The target is a bacterial Roadblock/LAMTOR2 domain-containing protein.

Target sequence: MANLNEVCQNIVSDVQDALACGVVDLNTGMMMGVHHTVPYFTQSYLDAVAAAAVEMMRGKTVRRVEQLISKHRGVETKEVFEEIFINSANVFHFMALIRAKQSLVVLVTKKTTNQGMGWASLRASMDDIIAALP

Starting nanobody: QVQLVESGGALVQPGGSLRLSCAASGFTGGFIYARWYRQAPGKEREWVAGINLVNGRIKYEDSVKGRFTISRDDARNTVYLQMNSLKPEDTAVYYCAKIEMTPGYGVKFYWGQGTQVTVSS

Predicted complex (target, then binder):
């Protein structure tokens, strides 16, 4: 039976130049599973990255924008982000919501990575991630 | 259109070996992954082994590493699972899955109907 760390390891193995894959609980901010190839990633560092990912998906700034949209539309709009892609100076981030488990999967790669394969690997792994989450 | 057929499941004694095959027919030009899953009675289906058909990378679930070997024959559009040193806990229906990339980098799973492997203690 594959645990969540093994699922993350499989994603990193599937994607050329992948650096890390992790699954974060959106309610607690806890890293539920992780695999990475970067030797200096301490648990303290990974916890900070997880908290930042939660803020990007459902943080105070996002909620404020959602409140403004809700007022304008006259209908409640919240927790609407499903995927986030970040093209940064040195890395790509692929982030996808697992709404059934209120969790976020995050894949970090070098910018030499094929973006289509990054998304396909995440999407092909969703059922395996769900099965490995409590 | 696309059909996957597993074969090779049988009853075998502990320590024995089996080779499973997953043959694909129909239009098959877009597969990016092939995987083996298994489901024991009363348990959820679990991932066993996978191969990235684009880059050739292979991964195994920890409990089968060193005992099982996934391989491919592209000319026959077939993926294999060689299972050695079989244990009673390997008893399950084994499923082949192949994954096609769809527009927008989506994925579509194709499943076979499964083949029964039974390892008697």
């Amino acid at each position: 039976m594959a645990n969540l760390n093994e699922v993350c390891q499989n994603i990193v193995s599937d994607v050329q130049d992948a650096l890390a894959c992790g699954v974060v609980d959106l309610n607690t901010g806890m890293m539920m599973g992780v695999h990475h190839t970067v030797p200096y990633f301490t648990q303290s560092y990974l916890d900070a990255v997880a908290a930042a990912a939660v803020e990007m998906m459902r943080g105070k700034t996002v909620r404020r924008v959602e409140q403004l949209i809700s007022k304008h539309r006259g209908v409640e709009t919240k927790e609407v982000f499903e995927e986030i892609f970040i093209n940064s100076a040195n890395v790509f981030h692929f982030m996808a919501l697992i709404r059934a488990k209120q969790s976020l999967v995050v894949l970090v790669t070098k910018k030499t990575t094929n973006q289509g394969m990054g998304w396909a690997s995440l999407r092909a792994s969703m059922d395996d991630i769900i099965a490995a989450l409590p | 259109q696309v059909q996957l057929v597993e074969s090779g499941g049988a009853l075998v004694q502990p320590g024995g070996s089996l080779r499973l095959s997953c043959a694909a027919s129909g239009f098959t030009g877009g597969f990016i992954y092939a995987r083996w899953y298994r489901q024991a009675p009363g348990k959820e289906r679990e991932w066993v082994a996978g191969i990235n058909l684009v880059n050739g990378r292979i991964k195994y679930e920890d409990s089968v590493k060193g005992r099982f070997t996934i391989s491919r024959d592209d000319a026959r559009n077939t993926v294999y699972l060689q299972m050695n040193s079989l244990k009673p806990e390997d008893t399950a229906v084994y499923y082949c899955a192949k994954i096609e990339m769809t527009p927008g980098y989506g994925v579509k799973f194709y499943w076979g109907q499964g083949t029964q492997v039974t390892v008697s203690s």

All structures and binding changes described here were predicted by computer, and none was measured.

## Mutant 1: position 33

Y33→F, in the binder's CDR1, was predicted to strengthen binding. The tyrosine had rested against target D14, M117, S121 and A124, and phenylalanine kept those contacts. Elsewhere, binder R35 gained a salt bridge to target D14, and binder M101 met target M117. The ring apparently did the useful work, and dropping its hydroxyl may have let nearby side chains settle better. This became the baseline.

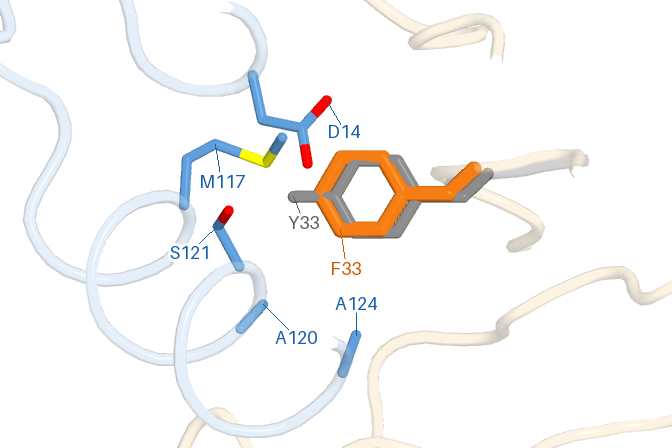
Y33→F, with the old side chain in gray, the new one in orange, and target D14, M117, A120, S121 and A124 in blue. Each close-up shows one of several predicted models, with close polar atoms joined by dashes; the description keeps to bonds found in a majority of the models.

## Mutant 2: position 101

M101→Q, in CDR3, was predicted to be harmful. Glutamine traded methionine's contact with target M117 for a hydrogen bond to the backbone of target G116, while binder F33 picked up target A120. A polar amide was probably a poor substitute for a hydrophobic side chain on this nonpolar patch. M101 stayed.

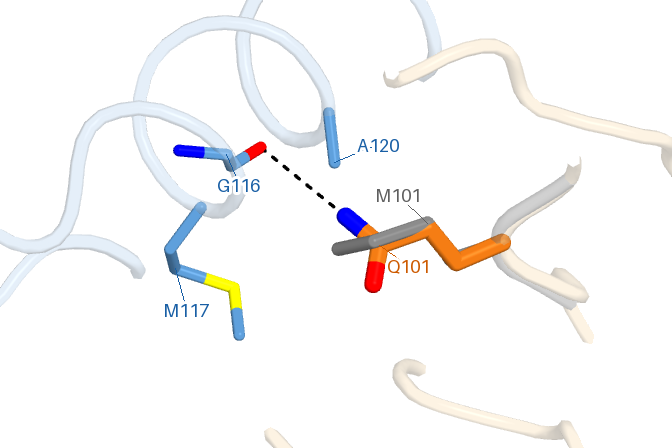
M101→Q beside target G116, M117 and A120.

## Mutant 3: position 105

Y105→G, also in CDR3, was predicted to be harmless, with no clear gain. The ring's contacts with target G116 and W119 disappeared, but glycine kept the backbone hydrogen bond to target R123 and added one to the backbone of target A120. Among other shifts, binder K59 replaced R35 as the salt bridge partner of target D14. Gains and losses seem to have cancelled, and the baseline was unchanged.

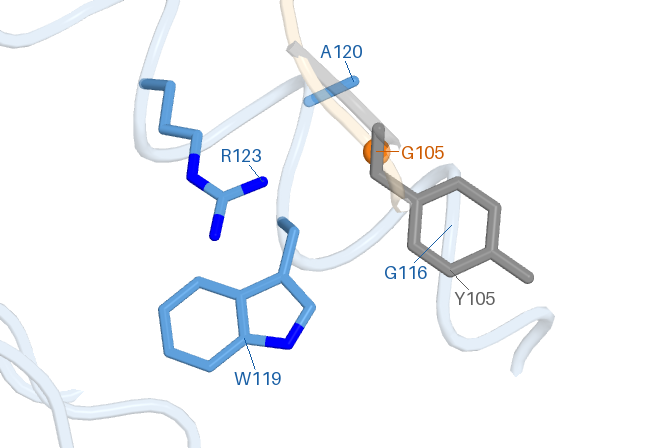
Y105→G with target G116, W119, A120 and R123.

## Mutant 4: position 55

In CDR2, N55→L left predicted binding about the same. Asparagine had only grazed target D14, whereas leucine lay against Q16 in a target loop. That contact was apparently worth little alone, and the mutation was not adopted here.

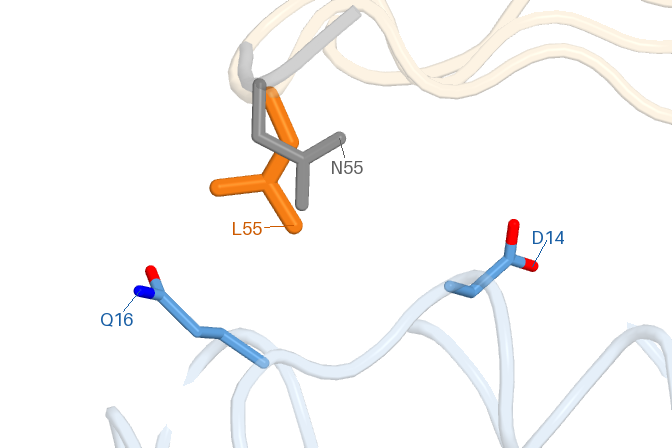
N55→L near target D14 and Q16.

## Mutant 5: positions 35, 59 and 104

R35→H/K59→S/G104→E was predicted to weaken binding greatly. The mutant could not be placed reliably on the target, so only the old contacts offer clues. Binder R35 had formed salt bridges with target D14 and D128, binder K59 had touched target Q9 and S13, and the backbone of binder G104 had bonded to target R123.

Removing positive charges and adding a negative one plausibly suited this acidic surface badly, though no single mutation can be blamed. The baseline stood.

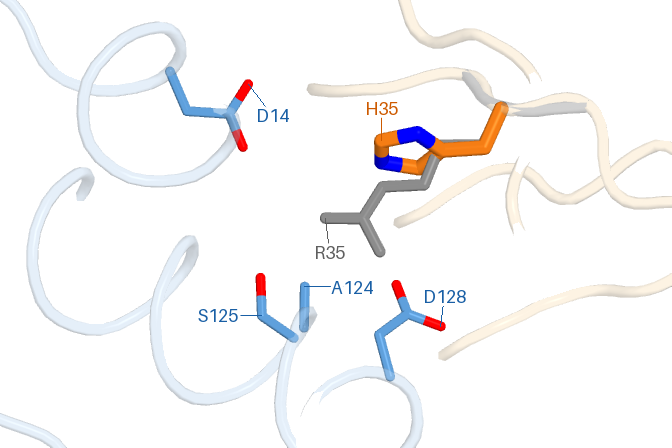
R35→H overlaid on the baseline pose, with target D14, A124, S125 and D128.

## Mutant 6: positions 32, 59 and 101

I32→M/K59→Q/M101→V was predicted to be very harmful, and it gave no trustworthy binding geometry. Binder I32 and M101 had both leaned on target M117, so the set reshaped the hydrophobic cover there while removing the charge of binder K59. Either effect could have mattered, and the set was discarded.

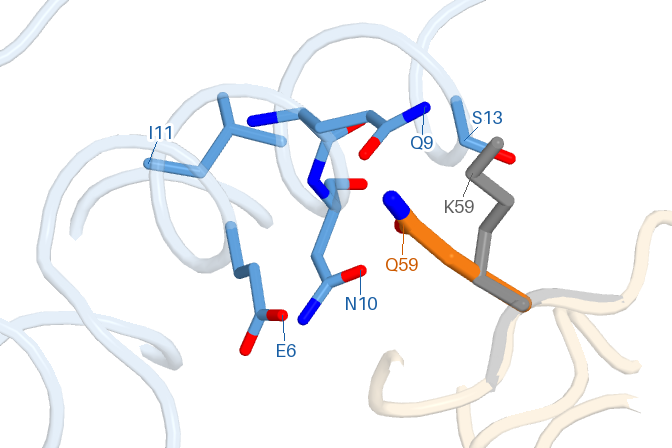
K59→Q superimposed on the baseline pose, near target E6, Q9, N10 and S13.

## Mutant 7: positions 55, 105 and 106

N55→L/Y105→G/G106→N was predicted to be helpful. As before, binder L55 met target Q16, and the binder's G105 backbone bonded to target A120 and R123. The new feature was binder N106, which hydrogen-bonded to target R123 where glycine had hardly reached it.

Since the other two mutations had been neutral separately, N106 is the likeliest source of the gain, its amide being a good partner for arginine. It was never tested alone, however, and may have needed the neighboring glycine. All three entered the baseline.

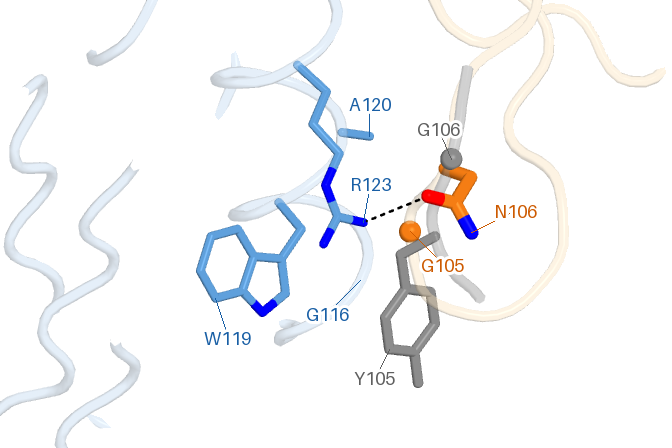
Y105→G/G106→N with target G116, W119, A120 and R123.

## Mutant 8: positions 34, 57 and 108

For A34→S/R57→N/K108→E, the prediction was much weaker binding. The contacts do not explain it: binder positions 34 and 108 had no lasting contact with the target before or after, and N57 preserved arginine's hydrogen bond to the backbone of target S13. The loss of positive charge facing an acidic site is one possible cause. The baseline was retained.

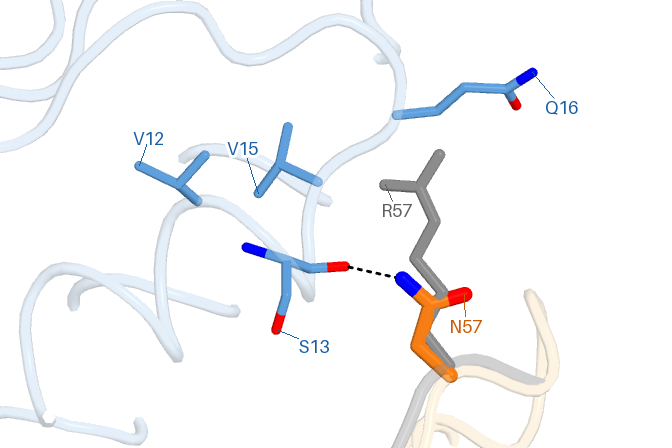
R57→N beside target V12, S13, V15 and Q16.

## Mutant 9: positions 35, 99 and 105

R35→Y/I99→F/G105→W was predicted to weaken binding severely, leaving no dependable model of the complex. Tyrosine could not replace binder R35's salt bridges to target D14 and D128. Large rings also arrived where binder I99 had just brushed target A124 and where binder G105 had bonded to target A120 and R123. Lost charge pairing and crowding are both reasonable suspects, and nothing was carried forward.

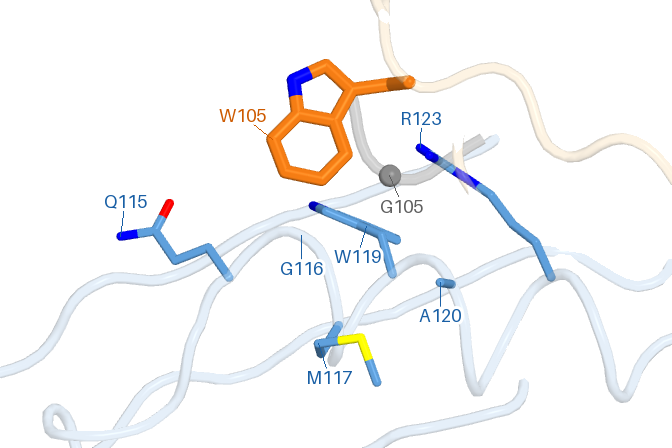
G105→W placed on the baseline pose, with target G116, M117, W119, A120 and R123.

## Mutant 10: positions 34, 57 and 102

A34→S/R57→N/T102→L was predicted to strengthen binding and became the baseline. The contacts offer no clear reason. Binder N57 kept the bond to the target's S13 backbone, neither S34 nor L102 engaged the target consistently, and binder Y37 stopped packing against target D128.

Mutant 8 had shared the first two mutations. The contrast suggests that K108→E was damaging, that T102→L was beneficial, or both.

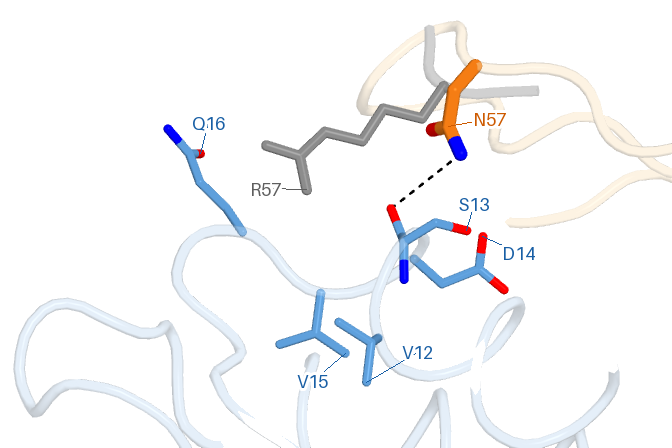
R57→N with target V12, S13, D14, V15 and Q16.

## Mutant 11: position 105

The reversion G105→Y was predicted to be harmful. Tyrosine recovered its contacts with target G116 and W119 but gave up the backbone bond to target A120, and binder M101 lost touch with target G116. The two residues had been about equal in mutant 3, so the preference for glycine probably depended on later changes, perhaps the adjacent N106. G105 remained.

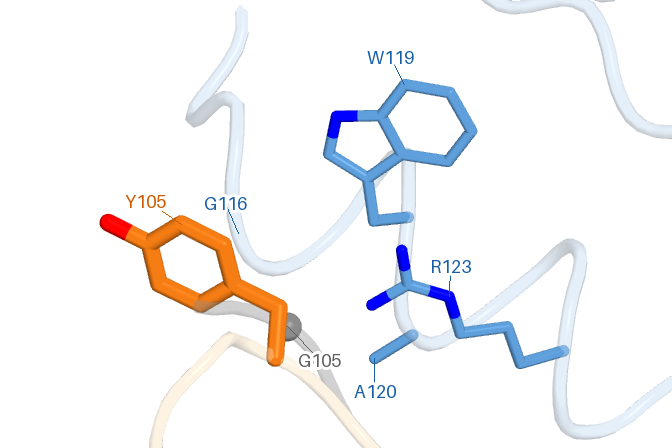
G105→Y against target G116, W119, A120 and R123.

## Mutant 12: position 32

I32→F, in CDR1, was predicted to weaken binding sharply. Phenylalanine still touched target M117 and also reached A120, while binder M101 lost its contact with target G116. The ring may have intruded on space that M101 used, although these modest shifts hardly account for so large a drop. The baseline kept I32.

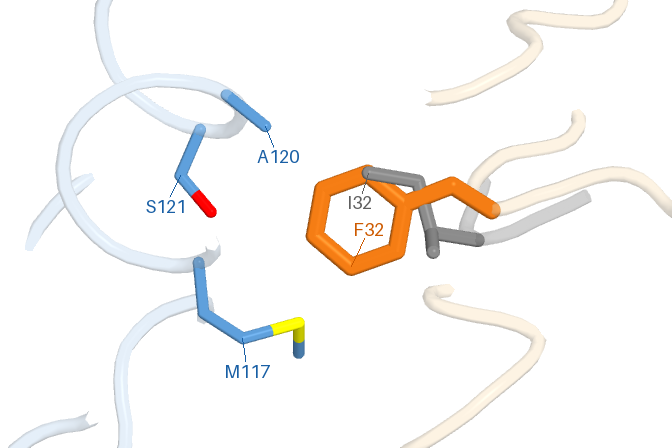
I32→F next to target M117, A120 and S121.

## Mutant 13: position 101

Weaker binding was predicted for M101→I. Methionine had stretched across target G116, M117 and A120, whereas isoleucine reached only A120. Renewed contact between binder Y37 and target D128 did not compensate. Together with the glutamine result, this suggests that the position needed both length and hydrophobicity, and methionine was retained.

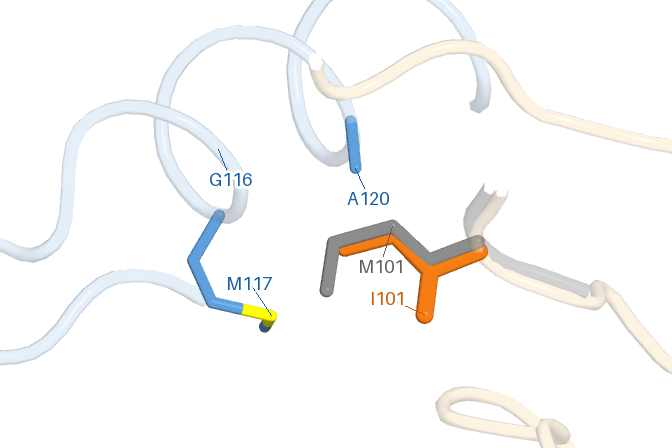
M101→I with target G116, M117 and A120.

## Mutant 14: positions 33, 99 and 109

F33→N/I99→V/F109→W was predicted to be highly harmful, and no convincing bound arrangement emerged. All three original binder residues had touched target A124, with F33 also covering target D14, M117 and S121. The mutations probably disrupted this hydrophobic cluster, but their effects cannot be separated. None was kept.

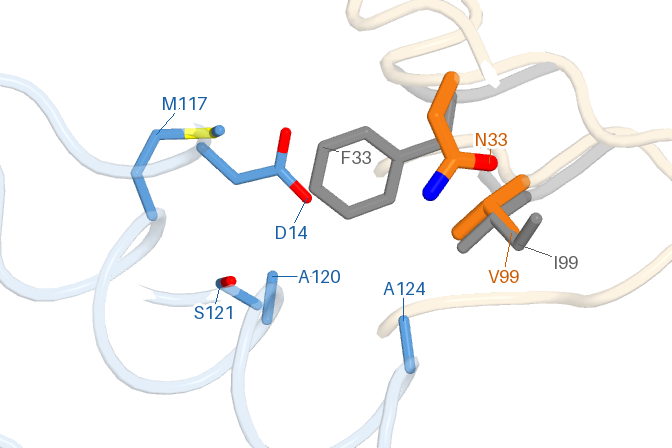
F33→N/I99→V laid over the baseline pose, with target D14, M117, A120, S121 and A124.

## Mutant 15: positions 29, 55 and 109

G29→F/L55→Q/F109→H was predicted to weaken binding. Binder position 29 made no stable target contact either way, while Q55 added hydrogen bonds to target Q16 and H109 bonded to the backbone of target A124. Binder R35 gained interactions with target D14 and S125, but binder K59 lost its salt bridge to D14, and binder E61 let go of target M1.

The new hydrogen bonds may not have repaid those losses and the cost of stripping water from polar groups. The baseline did not change.

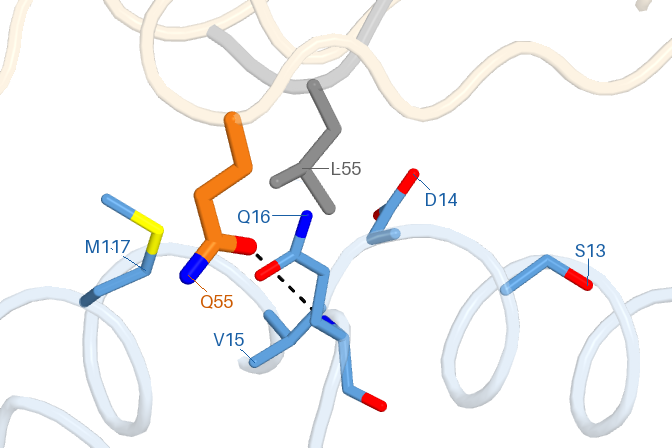
L55→Q near target S13, D14, V15, Q16 and M117.

## The best design and what the target favors

Mutant 10 was the best overall and was predicted to bind far better than the starting nanobody. It carried Y33→F/A34→S/N55→L/R57→N/T102→L/Y105→G/G106→N.

Final sequence: QVQLVESGGALVQPGGSLRLSCAASGFTGGFIFSRWYRQAPGKEREWVAGINLVLGNIKYEDSVKGRFTISRDDARNTVYLQMNSLKPEDTAVYYCAKIEMLPGGNVKFYWGQGTQVTVSS

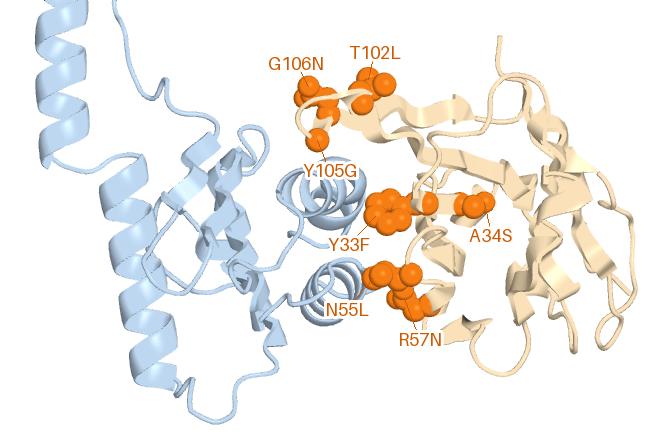
The final complex, with the target in pale blue, the binder in pale orange, and side chains that differ from the start as orange spheres.

The predictions favor hydrophobic cover over the target helix from G116 to A124, supplied by binder I32, F33, I99, M101, V107 and F109. Shape matters here: single mutations support phenylalanine over tyrosine at 33, isoleucine over phenylalanine at 32, and long, flexible methionine at 101.

Around that core, they favor a CDR3 that hydrogen-bonds to target R123 through the G104 and G105 backbones and the N106 side chain, with G105 also bonding to target A120. They appear to prefer positive residues at binder 35 and 59, facing target D128 and D14, although those positions were only changed in combinations.

The changes to avoid, on these predictions, are a ring at binder 32, a polar or branched residue at 101, and tyrosine at 105 in the remodeled loop. Less certainly, they also argue against adding acidic residues to CDR3 or trading hydrophobic contacts for extra hydrogen bonds.